# Editing a minibinder against a VOC family protein

The starting design was an 83-residue minibinder that laid its strands and loops against helices and a neighbouring strand of its target, a VOC family protein from Chloroflexota.

Target sequence: MNHLRGLTIATINMRQMVRFYNAVFDARLKATASIGGQQFYGGAIGALELTLCPNEIAGVAAQQNRQQLRFEVSDIERVMGRGLACHGSEVNPIDEYAGAKVASLADPDGNTIEFVQLLP

Starting binder sequence: GKTFISKGQTVELKKAKSGKVIFTIKDPKHPDYDDVVVVDPKKKEVVLHRITLDGEILPEGFDLSQLKFSKEELIAMAKEFLA

In silico complex, binder last:
């Protein structure tokens, strides 16, 4: 059986991205390795390992994300507020649909993220 | 967004597509965190977040009286910013 071990996100706004992912995902990102004066950060989203990689190392040229995180949350209003407070931007405000609240943010680099709160 | 100094604090305003206004309040006496206030002027709701520079959410245990702005002032400023 295979398991998704981790996710690496390249970033051009490291300070803002660390703040955003810590506030929104409770990622607990901490400085890890440094390569050529470029600082990596490591943490987790739940069981998923998270690495933020400086784009000077990663060399990503994409203008928008090609994968999108979808994150199930217990309090979507609080998560959206935290994202807005930490350099995120609102893509879709909270809407209720089919037994769930759904919303989306862009992180500081413009990567879109969907949030879902299942209703009882 | 607009930025100004009021009552010895730096205040930055930003609007969201939903019509909420985000206040980021930086107090030089407390450089280790920002007080961020999300105001919904339609619902007259105000939510305070105290957030460190690294994104740690500090425990709730303070209220709007710790800010130099009242709830009514924050709502009024949010409405003016959106006008």
């Amino acid at each position: 059986m295979n398991h998704l071990r981790g996710l690496t996100i390249a970033t051009i706004n490291m300070r803002q991205m660390v703040r955003f992912y810590n506030a929104v995902f409770d990622a607990r990102l901490k400085a890890t390795a440094s390569i050529g004066g470029q600082q990596f950060y490591g943490g987790a989203i739940g069981a998923l390992e998270l690495t933020l990689c400086p784009n000077e190392i990663a060399g990503v040229a994409a203008q928008q994300n090609r994968q999108q995180l979808r994150f199930e949350v217990s309090d979507i209003e609080r998560v959206m507020g935290r994202g807005l407070a930490c350099h995120g931007s609102e893509v879709n405000p909270i809407d209720e649909y089919a037994g769930a609240k759904v919303a989306s943010l862009a992180d500081p680099d413009g990567n879109t993220i969907e949030f879902v709160q299942l209703l009882p | 967004g607009k930025t100004f100094i009021s009552k010895g604090q730096t205040v930055e305003l930003k609007k969201a597509k939903s019509g909420k206004v985000i206040f980021t309040i930086k107090d030089p006496k407390h450089p280790d965190y920002d007080d961020v206030v999300v105001v919904d002027p339609k619902k007259k709701e105000v939510v305070l977040h105290r957030i460190t520079l690294d994104g740690e959410i500090l425990p709730e245990g303070f209220d709007l009286s710790q800010l130099k702005f009242s709830k009514e002032e924050l709502i009024a400023m949010a409405k003016e910013f959106l006008a």

At one end of the interface, binder residues K14 to S18 ran past the target's L84 and E90. In the middle, the binder's I22, V36, H49 and I57 rested on the target helix bearing R82, L84 and A85. At the other end, binder D34 formed a salt bridge with target R19, and the binder backbone between I51 and G55 hydrogen-bonded to the target's R19, N22 and A23.

Every structure and outcome here was predicted by a model, and none was tested by experiment. Each variant was compared with the baseline, the best design up to that point.

## 1. A to K at position 16

Binder A16, on a strand, sat against target E90. Under the edit to lysine, predicted binding was severely impaired, and alanine stayed. The variant could not be placed on the target with confidence, so no contacts explained the loss. Perhaps a long, positive side chain was poorly accommodated in a stretch already rich in lysines.

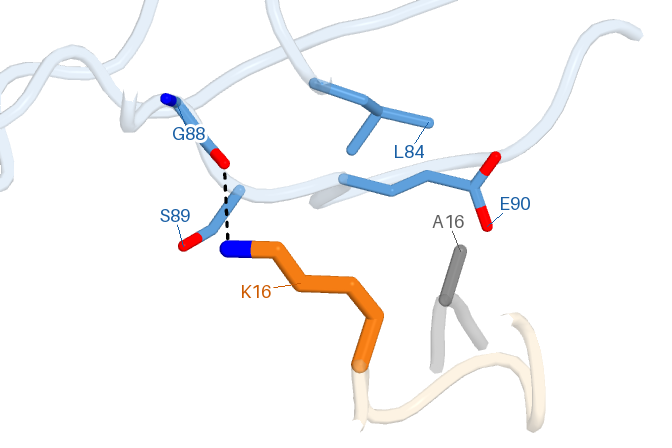
A to K at position 16, with the old side chain in gray, the new one in orange, and target L84, G88, S89 and E90 in blue. Throughout, dashed lines are the polar contacts of just the one model drawn; the text goes by what most predictions agree on, which may be fewer bonds.

## 2. I to V at position 57

Binder I57 leaned from a loop onto target R82. In the valine variant, the binder's modelled hold on the target was essentially unchanged, and the edit was not kept. Valine still reached R82 and also met target A23, so the carbon it lacked was apparently dispensable.

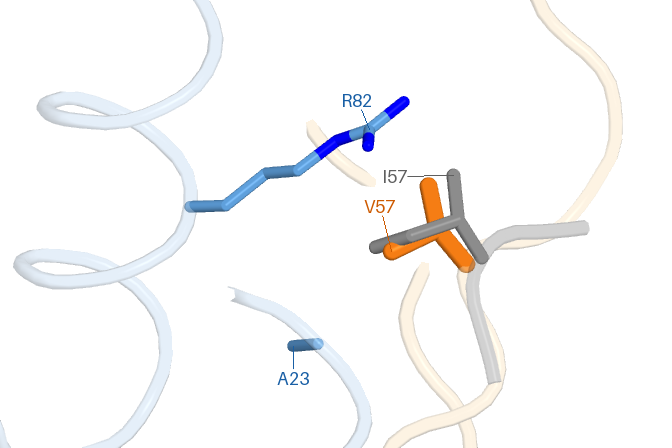
I to V at position 57, beside target A23 and R82.

## 3. I to L at position 57

This edit moved the branch point of the same side chain lying on target R82. Against the baseline, the leucine variant roughly tied on predicted affinity, so isoleucine remained. Leucine preserved the R82 contact. Elsewhere, binder K17 and V47 settled against target E90 and R78, respectively, and binder K20 formed a salt bridge with target E77. Added contacts evidently did not guarantee a gain.

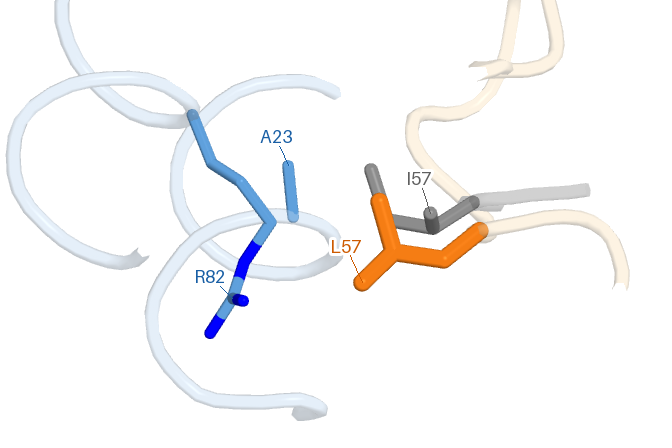
I to L at position 57, beside target A23 and R82.

## 4. E to D at position 60

Binder E60, on a strand, had no lasting contact with the target. In terms of predicted binding, aspartate left the binder about on par with the baseline and was not adopted. The shorter acid found no partner either, which probably explained the indifference.

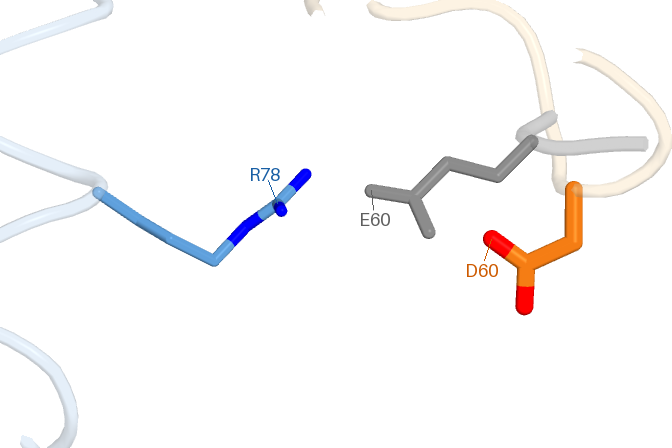
E to D at position 60, with target R78.

## 5. D to E at position 34

Binder D34 reached from a strand to pair with target R19. The binder with glutamate there was predicted to underperform the baseline, so aspartate stayed. The salt bridge survived, which left the loss without a clear explanation. One possibility was that the longer, more flexible side chain paid more to hold the same pairing.

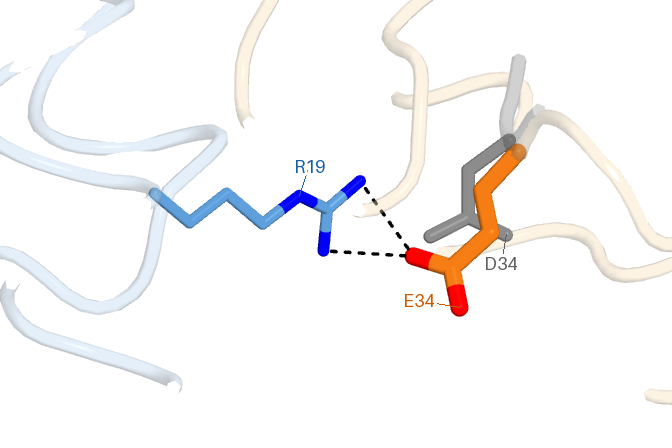
D to E at position 34, beside target R19.

## 6. E to R at position 60

Here the charge was reversed at binder E60, which had no regular partner on the target. Computed binding under this edit was more or less preserved, and the baseline stood. Arginine also made no persistent contact, suggesting that charge here mattered little in this pose.

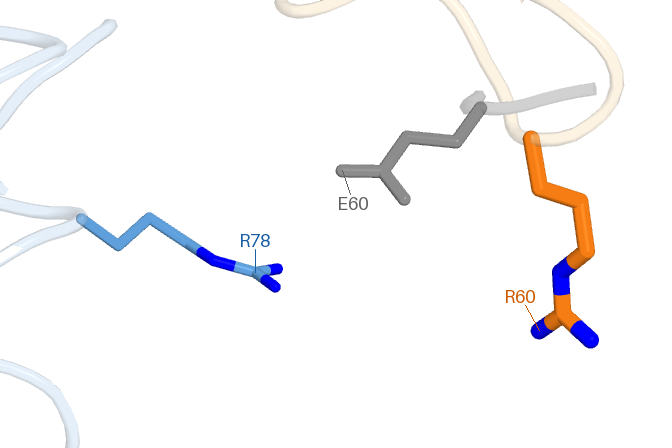
E to R at position 60, with target R78.

## 7. E to M at position 60

The same unengaged glutamate was exchanged for a flexible, nonpolar side chain. In the methionine variant, the expected hold on the target was about the same, and glutamate remained. Methionine did not engage the target either, so its hydrophobic surface presumably had nothing to offer the interface.

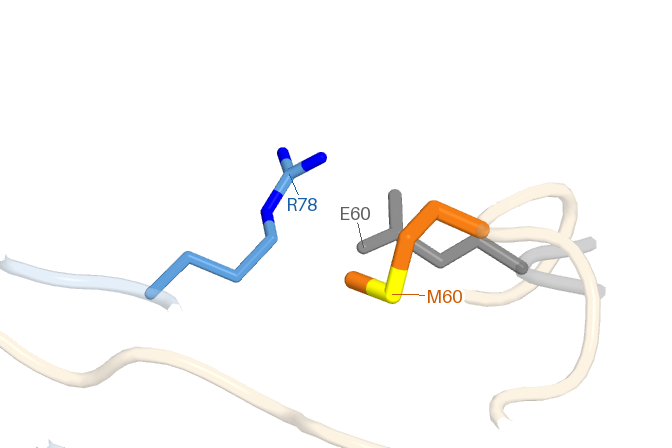
E to M at position 60, with target R78.

## 8. L to P at position 53

Binder L53, in a loop, only grazed target R19. Against the baseline, the proline variant lost on predicted affinity and was dropped. Its backbone accepted a hydrogen bond from R19, but across the interface binder S18 lost a hydrogen bond to target E90. Proline restricts the backbone, and reshaping this loop may have shifted how the whole binder sat.

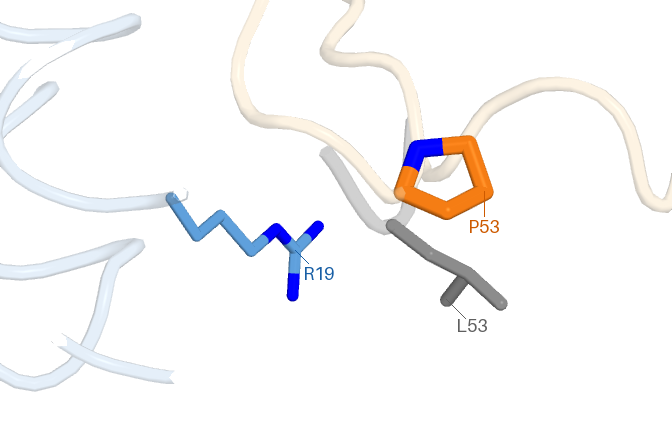
L to P at position 53, beside target R19.

## 9. K to R at position 14

Binder K14, on a strand, donated a hydrogen bond to the backbone of target L84, near the end of a helix. In terms of predicted binding, arginine made the binder superior to the baseline, and this variant became the new baseline.

R14 kept the bond to L84 and also reached the backbone of target G88 in the following loop. Arginine spreads its hydrogen-bond donors across a broad, flat group, which probably let it span backbone carbonyls that lysine could not serve together.

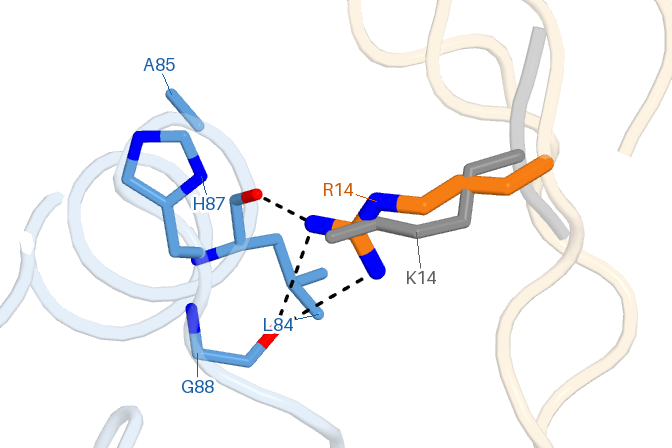
K to R at position 14, with target L84, A85, H87 and G88.

## 10. R to E at position 14

The binder's new R14, bonded to the target backbone at L84 and G88, was replaced by an acid. The binder with glutamate fell short of the baseline in modelled binding, so arginine was retained. E14 had no stable target contact, and binder S18 came away from target P93. A carboxylate cannot donate hydrogen bonds to carbonyls, which was the likely trouble.

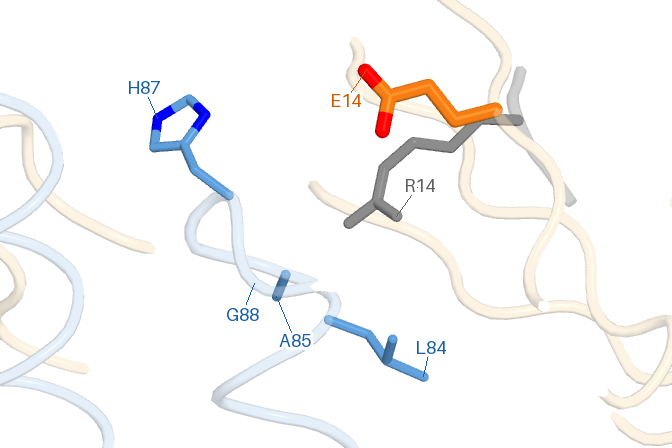
R to E at position 14, with target L84, A85, H87 and G88.

## 11. K to F at position 17

In the baseline, the binder's loop residue K17 hydrogen-bonded through its backbone to target E90 and through its side chain to the backbone of target V91. Predicted binding under the edit to phenylalanine was greatly impaired, and lysine stayed.

The bond to E90 persisted, but the bond to V91 vanished, as did the contact of binder S18 with target P93. The exposed backbone of this target strand seemed to need a polar donor, which a phenyl ring could not supply.

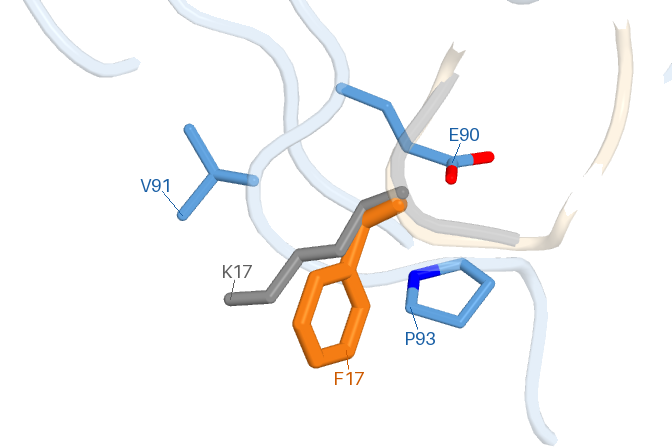
K to F at position 17, with target E90, V91 and P93.

## 12. S to T at position 18

Binder S18 hydrogen-bonded to target E90 through backbone and side chain, and nestled against target P93. In the threonine variant, the computed hold on the target was far weaker, and the edit was discarded.

Threonine kept the side-chain bond and touched E90 and P93, but the backbone bonds from binder positions 17 and 18 to E90 disappeared, along with binder A16's contact there. The extra methyl group probably pushed a closely fitted loop out of alignment.

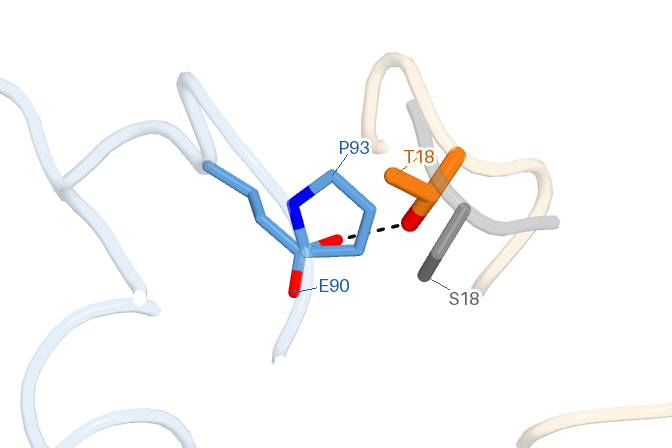
S to T at position 18, beside target E90 and P93.

## 13. P to Y at position 59

Binder P59 lay in a strand, without any sustained contact with the target. Against the baseline, the tyrosine variant won on predicted affinity and was carried forward, with R14, as the new baseline.

Tyrosine did not engage the target either. Instead, its neighbour E60 came to lie against target R78 and R82, while binder I51 lost touch with target A85. The benefit therefore looked indirect: replacing proline may have let the strand present E60 to those arginines. Whether tyrosine itself mattered remained open.

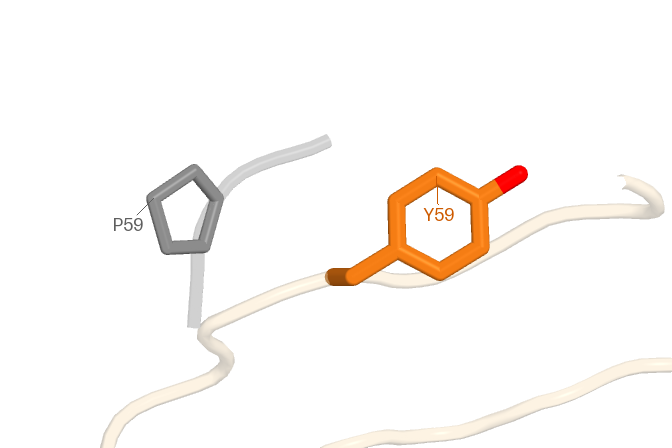
P to Y at position 59, with the old binder superimposed on the new pose.

## 14. D to F at position 54

Binder D54, in a loop, used its backbone to hydrogen-bond to target N22. In terms of expected binding, phenylalanine left the binder roughly level with the baseline and was not kept. The N22 bond remained, although binder I51 lost its backbone bond to target R19. So large a chemical change was probably tolerated because this position worked through its main chain.

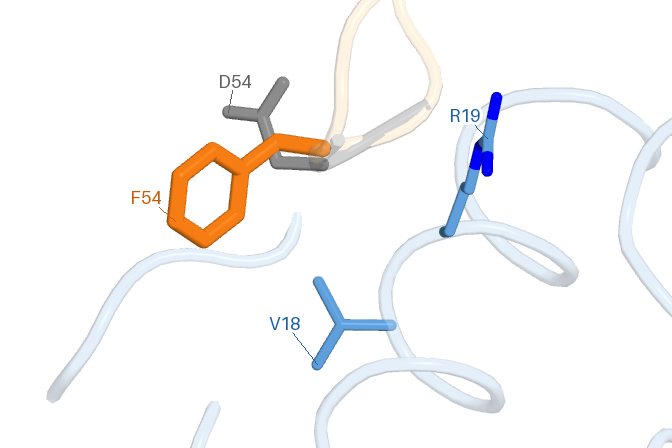
D to F at position 54, with target V18 and R19.

## 15. A to E at position 16

In this baseline, binder A16 touched target L84 and E90. The binder with glutamate approximately matched the baseline in predicted binding, so alanine stayed.

E16 lay against target L84 and S89 and hydrogen-bonded to the backbone of E90, but brought its negative charge close to that of E90. Binder I51 regained target A85, while binder K17 lost its backbone bond to E90 and binder H49 parted from target R82. Gains and losses plausibly cancelled, and the position evidently had room for more than alanine.

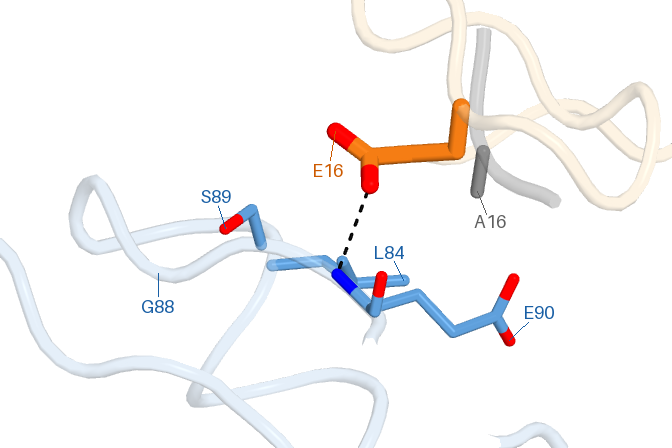
A to E at position 16, with target L84, G88, S89 and E90.

## 16. H to Y at position 49

Binder H49, on a strand, covered G81, R82 and A85 of the target helix. In the tyrosine variant, the modelled hold on the target was practically unchanged, and histidine was retained. Tyrosine covered the same residues, and binder I51 added packing against target R19 and A85. Either flat ring seemed to suit the surface left open by the small glycine and alanine.

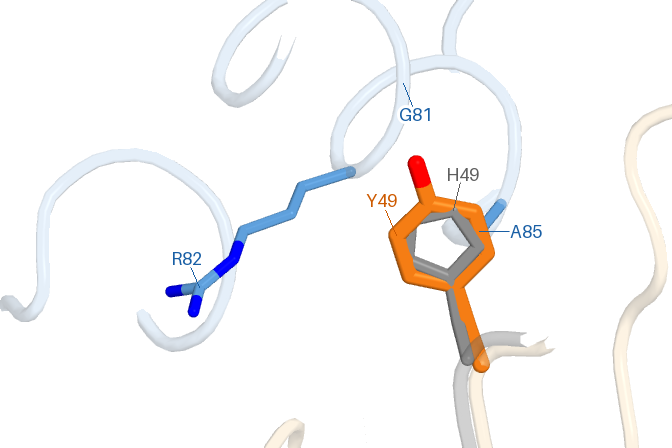
H to Y at position 49, with target G81, R82 and A85.

## 17. L to M at position 53

Binder L53 made only glancing contact with target R15 and R19. Against the baseline, the methionine variant about tied on computed affinity and was not adopted. Methionine merely brushed R19, and binder K26 no longer sat near that like charge, to no evident benefit. Unlike proline, methionine presumably left the loop's backbone free to keep its shape.

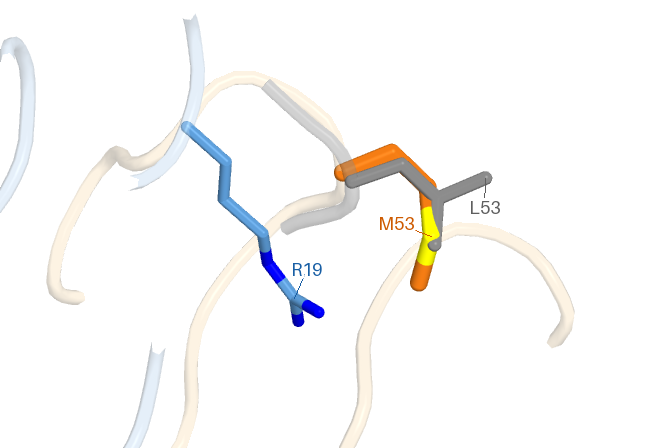
L to M at position 53, beside target R19.

## The resulting design and what the target favored

The best design carried K to R at position 14 and P to Y at position 59. It was predicted to bind far better than the starting design, with a confidently modelled interface in which binder E60 formed salt bridges with target R78 and R82.

Final binder sequence: GKTFISKGQTVELRKAKSGKVIFTIKDPKHPDYDDVVVVDPKKKEVVLHRITLDGEILYEGFDLSQLKFSKEELIAMAKEFLA

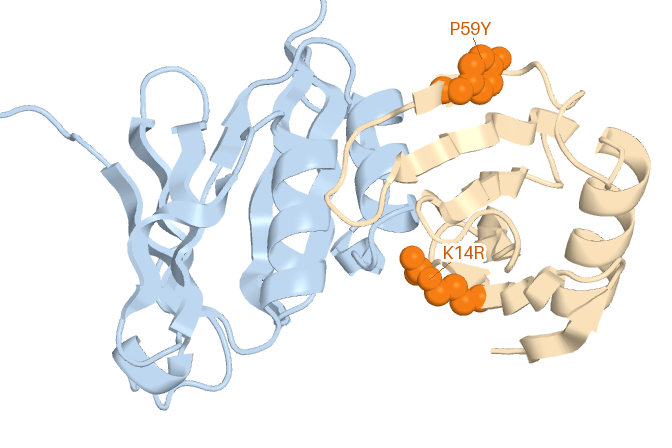
The whole final complex, with the target in pale blue, the binder in pale orange, and the side chains that differ from the start as orange spheres.

The predictions favored precise hydrogen bonding along the target from L84 to V91. On the binder, that meant arginine at position 14 and lysine at 17 as donors to the target backbone, and a small serine at 18 beside target E90. An acid at 14, phenylalanine at 17 and threonine at 18 were all disfavored. Position 16 accepted alanine or glutamate, whereas lysine fared very poorly despite the nearby acid.

Along the target helix from R78 to A85, the predictions supported a flat ring at binder position 49 and a branched aliphatic residue at 57. They preferred tyrosine to proline at 59, probably because it helped E60 meet the target's arginines. Position 60 had tolerated every edit, but those were all made before it joined the interface.

Around target R19 and N22, the predictions favored the short acid aspartate at binder position 34 and no proline at 53. The loop there bonded mainly through its backbone, and methionine at 53 or phenylalanine at 54 made little difference to predicted binding.